Client: The target is a sigma-70 family RNA polymerase sigma factor from Eubacteriales: MDENELIRRSKEGDTESFSQLVLIYERRIINYAFRMLRDQNDAEDAAQEAFLRAYRKLDSFNGDAAFSTWLYTILNNICLDILRKRKRSGEHAQVSINQSSADDDEYEIQIEDSSPGPYDSYRKKAAMKALEAAIEKLSDEHKAVIVMRDIHGLEYDEIAKVTGTSLGTVKSRISRARIALRKILEEDRELFT
My starting nanobody is: QVQLQESGGGLVQAGGSLRLSCAASGTIVSEALNGWYRQAPGKEREFVAAINSSRRTLYADSVKGRFTISRDNAKNTVYLQMNSLKPEDTAVYYCAVFEELEGSNSIQNYWGQGTQVTVSS

Backbone model:
């Protein structure tokens, strides 16, 4: 089934066609929400709210952007509102976005001294865990553009539409976000060595 | 080189049952959206059933309560159990896999060759 045909039928009130769109995008939408919110229940709730809003506003979708980009716009606004609410409430026991993991002992491979194991496999897992932890240390705005660009593959102009900012702002924010990410990764490596 | 191999089609009397299988290679069905579609002669291809990576299911109204989609992750195979078959279920049934490309905003669609189901009255 062509995505454009699903959208057209959904605008005509065909709920089966919209449910197929939900099944297509559900995993990606929940993944983005989880990376932003770091709480599975909140991520699932945000994703569900995003699809409900998309359904209610589907008549306003005119195809100027890809449907996925429009859906990301709705979802991103929901996620940022949740994050702003968390900051205003003074929640000191944060969702584990800023948990220290930079110099964890579980990255030391002391058990393998007695055996020639696949050290490359362990190093790849440790590097990926360190990367994910570093992304979580980014500001909300930097995290959003890194996840959209480098994880989910949105182009710069799509990110500009999602964030409601200029292309120039997106380019500079991504550049600064990548610099911040590299700095966090370098600091973790220095503490580890 | 995703390959989808359907099996289990054939001729059956009304009220009978068939189980269709879709064996996949080159993709992991537990990480994709898997679907069954059908096309009767002279008609457009229509949705039958789908199951996603979270095992959520969706059925066309015409098959609800009669058909069940399922997945065996160990065999990398998707099934369609068709019960209480009717002559109007006569069609070519296609397996589909909709796979997300990692690091991309793209979904790839893969289709099987189709298997004929014929329900005699």
């Amino acid at each position: 089934m062509d995505e454009n045909e699903l959208i057209r039928r959904s605008k005509e009130g065909d709920t089966e066609s919209f449910s197929q769109l939900v099944l297509i995008y559900e995993r990606r939408i929940i993944n983005y929400a989880f990376r932003m919110l770091r709480d599975q229940n909140d991520a699932e709730d945000a994703a569900q709210e995003a699809f409900l809003r998309a359904y209610r506003k589907l008549d306003s979708f005119n195809g100027d952007a890809a449907f996925s980009t429009w859906l990301y716009t709705i979802l991103n606004n929901i996620c940022l509102d949740i994050l702003r609410k968390r900051k205003r409430s003074g929640e000191h026991a944060q969702v584990s976005i800023n948990q220290s993991s930079a110099d964890d002992d579980e990255y030391e491979i002391q058990i393998e001294d007695s055996s020639p194991g696949p050290y490359d496999s362990y190093r790849k897992k440790a590097a990926m865990k360190a990367l994910e932890a570093a992304i979580e240390k980014l500001s909300d705005e930097h995290k959003a553009v890194i996840v959209m660009r480098d994880i989910h593959g949105l182009e710069y102009d799509e990110i500009a539409k999602v964030t409601g900012t200029s292309l120039g702002t997106v380019k500079s924010r991504i550049s600064r976000a990548r610099i911040a990410l590299r700095k966090i990764l370098e600091e973790d490596r220095e503490l580890f060595t | 080189q995703v390959q989808l191999q359907e099996s289990g089609g054939g001729l059956v009397q009304a009220g009978g049952s068939l189980r269709l299988s879709c064996a996949a290679s080159g993709t992991i069905v537990s990480e994709a959206l898997n679907g069954w579609y059908r096309q009767a002669p002279g008609k457009e291809r229509e949705f039958v059933a789908a199951i996603n990576s979270s095992r959520r299911t969706l059925y066309a109204d015409s098959v609800k309560g009669r058909f069940t989609i399922s997945r065996d992750n160990a065999k990398n195979t998707v099934y369609l159990q068709m019960n209480s078959l009717k002559p109007e279920d006569t069609a070519v049934y296609y397996c589909a896999v909709f796979e997300e490309l990692e690091g991309s905003n793209s979904i790839q669609n893969y289709w099987g060759q189709g298997t004929q189901v014929t329900v005699s009255s």

Consultant: All structures and binding effects here are computed, and only experiments could confirm them.

Client: The first step swaps binder Ser106, which grazes target Arg28, to Gly. Is binding increased, decreased or unchanged?

Consultant: Predicted to increase, making this the reference we build on. The pose shifts, leaving Gly106 just within reach of target Glu3 and Tyr25. Binder Asn105 loses two hydrogen bonds, but Asn52, Phe98 and Glu100 gain contacts with target Leu23, Ile24 and Tyr25, respectively. Glycine's flexibility may let CDR3 resettle.

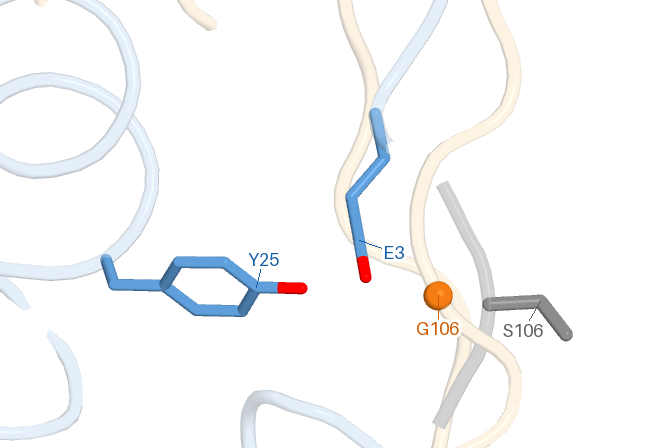
Ser106 to Gly near target Glu3 and Tyr25, with old side chains gray, new ones orange and target residues blue. Each close-up shows one of several predicted models, with close polar atoms joined by dashes; the discussion ignores those that don't recur across predictions.

Client: Next come Leu33 to Ala, Glu102 to Pro, Asn105 to Phe and Gln108 to Asp. Leu33 rests against target Leu23 and Ile24, Glu102 brushes Arg28, and the others lack lasting contacts. Which binds more tightly, variant or reference?

Consultant: The variant, by prediction, so all four swaps stay. Ala33 retains target Ile24, while Pro102 and Asp108 hold nothing. Phe105 nestles among target Tyr32, Tyr72, Leu154 and Val162, its backbone hydrogen-bonding to Arg28. Filling that hydrophobic pocket plausibly helps, though no swap is isolated.

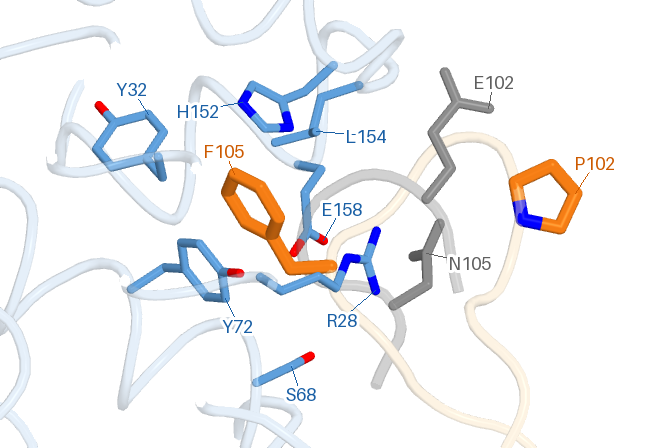
Asn105 to Phe and Glu102 to Pro, with target Arg28, Tyr32, Tyr72 and Leu154.

Client: In CDR2, Ser53 lies against target Arg27, while Arg56 touches Leu23 and forms a salt bridge with Glu26. Before I order Ser53 to Arg with Arg56 to Ser, does it hurt binding?

Consultant: Yes, predicted binding suffers badly, and no reliable pose emerges. Losing the bridge, or putting a positive charge beside target Arg27, could be responsible.

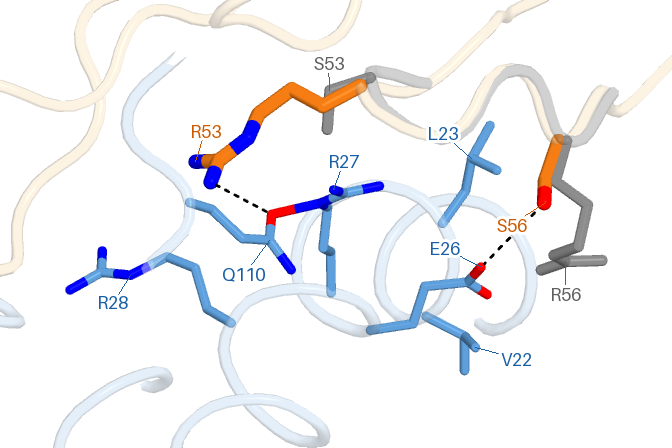
Arg56 to Ser and Ser53 to Arg, with target Leu23, Glu26 and Arg27.

Client: Binder Arg55 has no stable target contact. Is Arg55 to Gly an improvement?

Consultant: No, modelled binding is about the same, so the reference stands. Glycine makes no contact either, which probably explains the indifference.

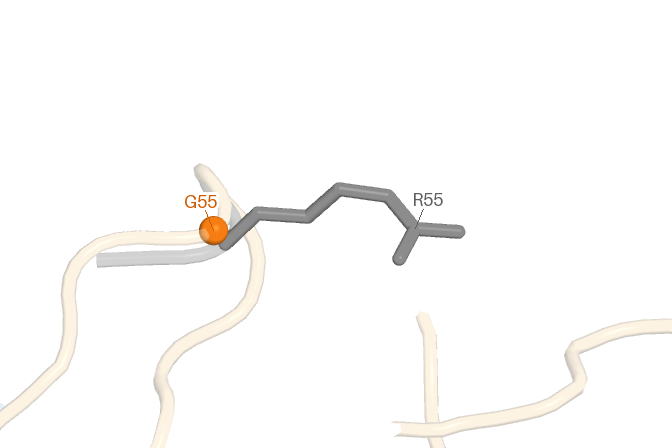
Arg55 to Gly, with no target residue close enough to draw.

Client: Now Ala33 to Val, Ala50 to Leu, Ser54 to Arg and Gly106 to Lys. The old residues respectively touch target Ile24, graze Leu23, graze Arg27 and make a backbone hydrogen bond to Arg28. How would you classify the effect?

Consultant: Essentially unchanged in the prediction, so none is kept. Val33 retains target Ile24, Leu50 meets Gln20 and Leu23, and Arg54 forms salt bridges with target Glu26 and Glu44. Lys106 loses the hydrogen bond, so gains and losses may cancel.

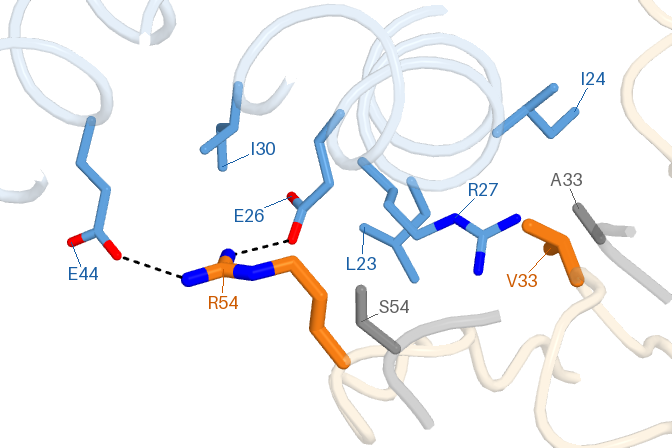
Ser54 to Arg and Ala33 to Val, with target Ile24, Glu26, Ile30 and Glu44.

Client: Ala33 contacts target Ile24, and Glu100 pairs its charge with target Arg28. Which binds better, Ala33 to Gly plus Glu100 to His, or the reference?

Consultant: The reference, by a wide computed margin. The variant cannot be placed with confidence, perhaps because it gives up both a hydrophobic contact and a salt bridge.

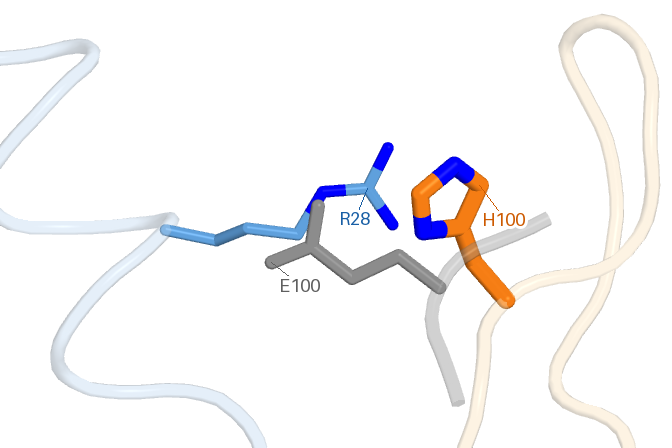
Glu100 to His, overlaid on the earlier pose beside target Arg28.

Client: Consider Ser30 to Gly, Phe98 to Tyr, Leu101 to Lys and Ile107 to Val. Ser30 is unengaged, Phe98 touches target Ile24, Leu101 skims Arg28, and Ile107 covers Ile24 and Tyr25. Would these hurt binding?

Consultant: No, they are expected to help, and they join the reference. The old contacts persist, Tyr98 hydrogen-bonds to the backbone of target Met1, and binder Trp111 to target Asp2. The added hydroxyl may secure the target's N-terminus, though the other swaps could contribute.

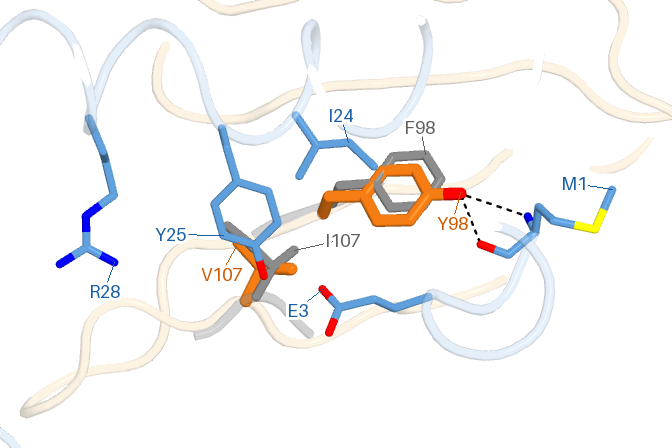
Ile107 to Val and Phe98 to Tyr, with target Met1, Ile24 and Tyr25.

Client: Is swapping that Tyr98 to Gln, together with Leu58 to Ser, an improvement? Leu58 leans on target Ser19 and Gln20.

Consultant: No, a large predicted regression, without a trustworthy pose. Both replacements are smaller and more polar, so lost packing is a likely cause.

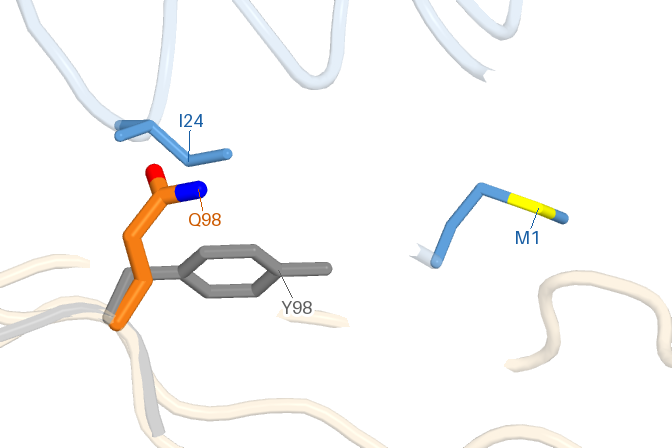
Tyr98 to Gln, overlaid on the earlier pose with target Met1 and Ile24.

Client: Classify Glu31 to Ile with Asn109 to Thr. Glu31 has no steady partner, and Asn109 only brushes target Met1 and Asp2.

Consultant: Computed binding increases, and both swaps carry forward. Ile31 remains unengaged, Thr109 skims the target's first three residues, and binder Glu100 loses its salt bridge. A like-charge encounter between binder Glu44 and target Glu5 disappears, but the contacts don't clearly explain the gain.

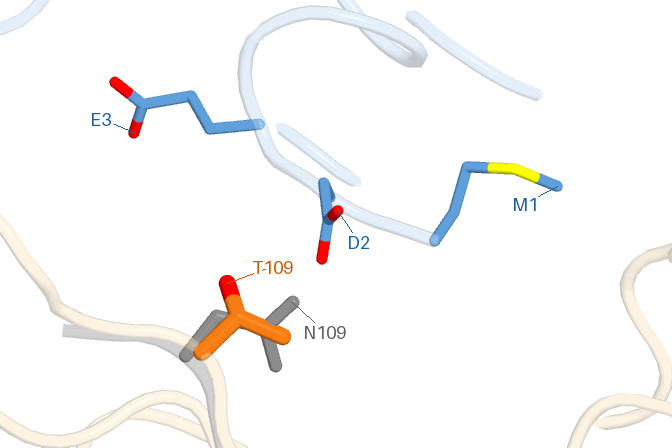
Asn109 to Thr beside target Met1, Asp2 and Glu3.

Client: Asn52 hydrogen-bonds to target Glu26 and the Leu23 backbone, and Glu100 still rests on target Arg28. How does Asn52 to Val with Glu100 to Tyr compare with the reference?

Consultant: The reference is predicted to bind far more tightly. The variant docks differently, with Val52 on target Ala126 and Tyr100 against Leu131, Asp150 and Leu181. Valine's side chain cannot hydrogen-bond, and tyrosine may fit the original site poorly.

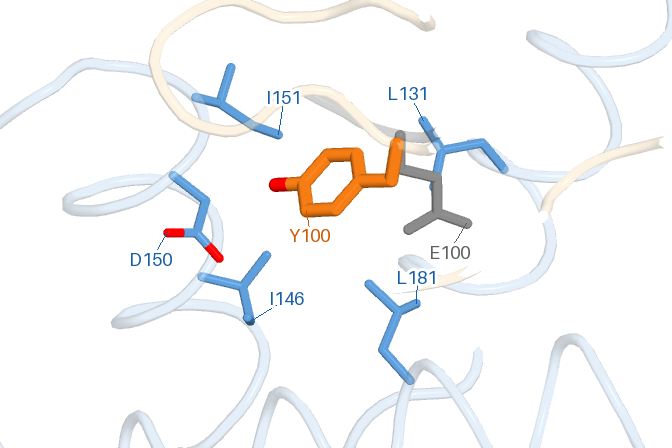
Glu100 to Tyr in the new pose, with target Leu131, Asp150 and Leu181.

Client: Before I order Ile51 to Lys, Asn52 to Asp, Arg56 to Leu and Phe105 to Tyr, do they hurt? Ile51 grazes target Leu23, Asn52 and Arg56 hold target Glu26, and Phe105 fills its pocket.

Consultant: Yes, modelled binding suffers severely, with no dependable pose. Target Glu26 would lose a positive partner and face a negative one, and the pocket may disfavor a hydroxyl. These causes can't be separated.

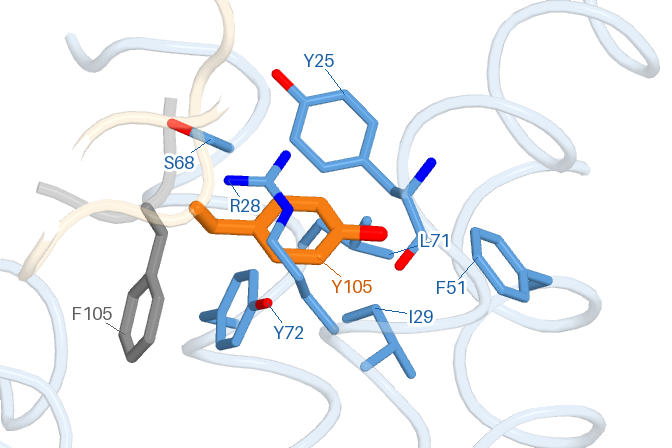
Phe105 to Tyr, overlaid on the earlier pose with target Arg28, Ser68 and Tyr72.

Client: Does Arg56 to Trp with Gly106 to Tyr improve binding? Arg56 bridges to target Glu26, and Gly106's backbone hydrogen-bonds to target Arg28 and Ser68.

Consultant: No, the prediction is a regression. Trp56 lies across target Val22, Leu23 and Glu26 without the bridge. Tyr106 reaches target Ala66 but drops the Ser68 bond. Extra bulk apparently doesn't repay the polar losses.

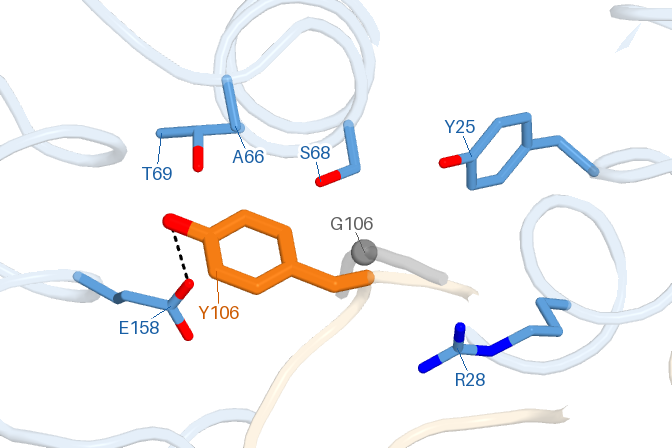
Gly106 to Tyr, with target Arg28, Ala66 and Ser68.

Client: Classify Arg56 to Tyr with Glu100 to Trp, at the positions touching target Glu26 and Arg28.

Consultant: Predicted binding is sharply decreased. The binder relocates, with Tyr56 on target Lys129 and Trp100 against Ile111, Ala127 and Leu185. Aromatics probably substitute poorly at the original charged contacts.

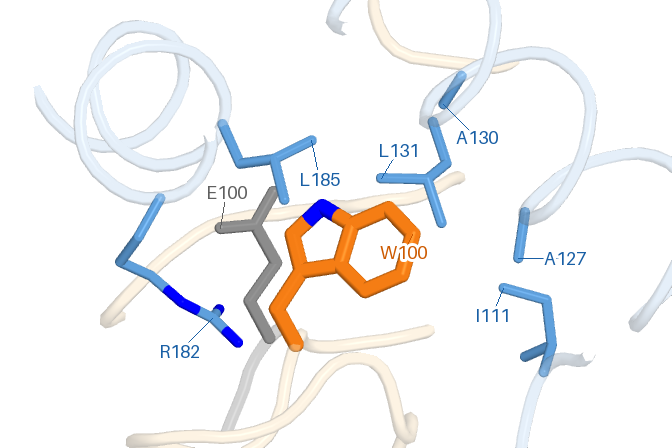
Glu100 to Trp in the new pose, with target Ile111, Ala127 and Leu185.

Client: Take Ile31 to Val, Glu100 to Asp, Phe105 to Pro and Thr109 to Asp. Ile31 is free, Glu100 touches target Arg28, Phe105 occupies the pocket, and Thr109 skims the target's N-terminus. Which binds more tightly, variant or reference?

Consultant: The reference, as modelled. Val31 grazes target Glu106, Asp100 engages target Arg28 and Tyr107, and Asp109 meets target Asp2. Pro105 makes a backbone hydrogen bond to target Ser68 but vacates the pocket, which may outweigh those gains.

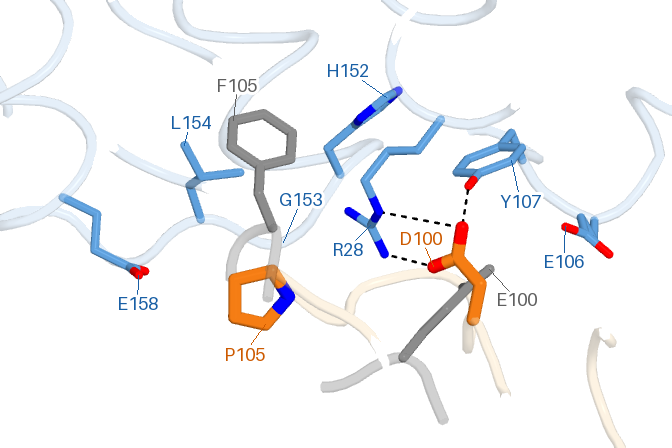
Phe105 to Pro and Glu100 to Asp, with target Arg28, Tyr107 and Leu154.

Client: Would Phe105 to Ile with Gly106 to Ser hurt? Those positions currently hold the pocket and target Arg28 and Ser68.

Consultant: Yes, binding is expected to suffer. Ser106 hydrogen-bonds to target Ser68 but not Arg28. Ile105 keeps target Tyr72 and Leu154 while losing Tyr32, His152 and Val162, suggesting it lacks the ring's reach.

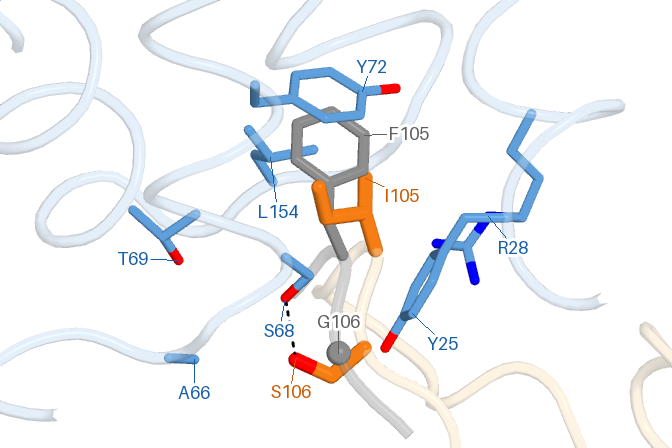
Phe105 to Ile and Gly106 to Ser, with target Arg28, Ser68, Tyr72 and Leu154.

Client: Which design is best overall?

Consultant: The reference from step nine, which has a confidently modelled interface and far better predicted binding than the start: QVQLQESGGGLVQAGGSLRLSCAASGTIVGIAANGWYRQAPGKEREFVAAINSSRRTLYADSVKGRFTISRDNAKNTVYLQMNSLKPEDTAVYYCAVYEEKPGSFGVDTYWGQGTQVTVSS

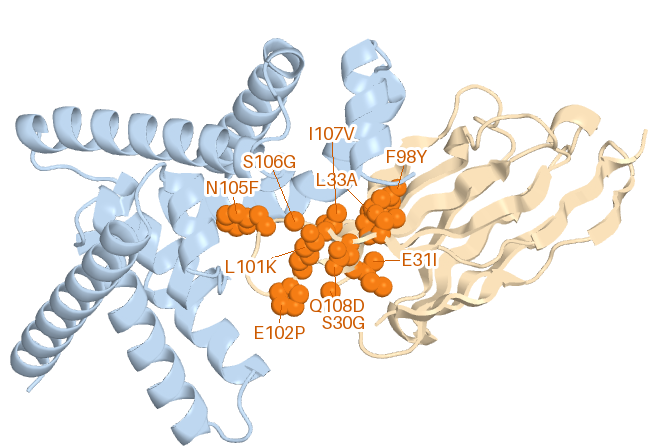
The final complex, with the target pale blue, the binder pale orange and side chains changed from the start as orange spheres.

Client: What does this target want from a binder?

Consultant: The predictions favor Phe105 in the target's hydrophobic Tyr32 and Tyr72 pocket, next to a flexible Gly106. They favor hydrogen-bonding Asn52 and positive Arg56 facing target Glu26, and Glu100 beside target Arg28. Binder Ala33, Tyr98 and Val107 supply nonpolar packing around target Ile24, with Tyr98 also hydrogen-bonding to Met1. Binder Tyr37, Phe47 and Leu58 surround target Gln20.

Avoid removing the charge at binder position 56, putting aromatics at 100, or shrinking 58, 98 or 105. These warnings come from combined swaps, so each remains an inference.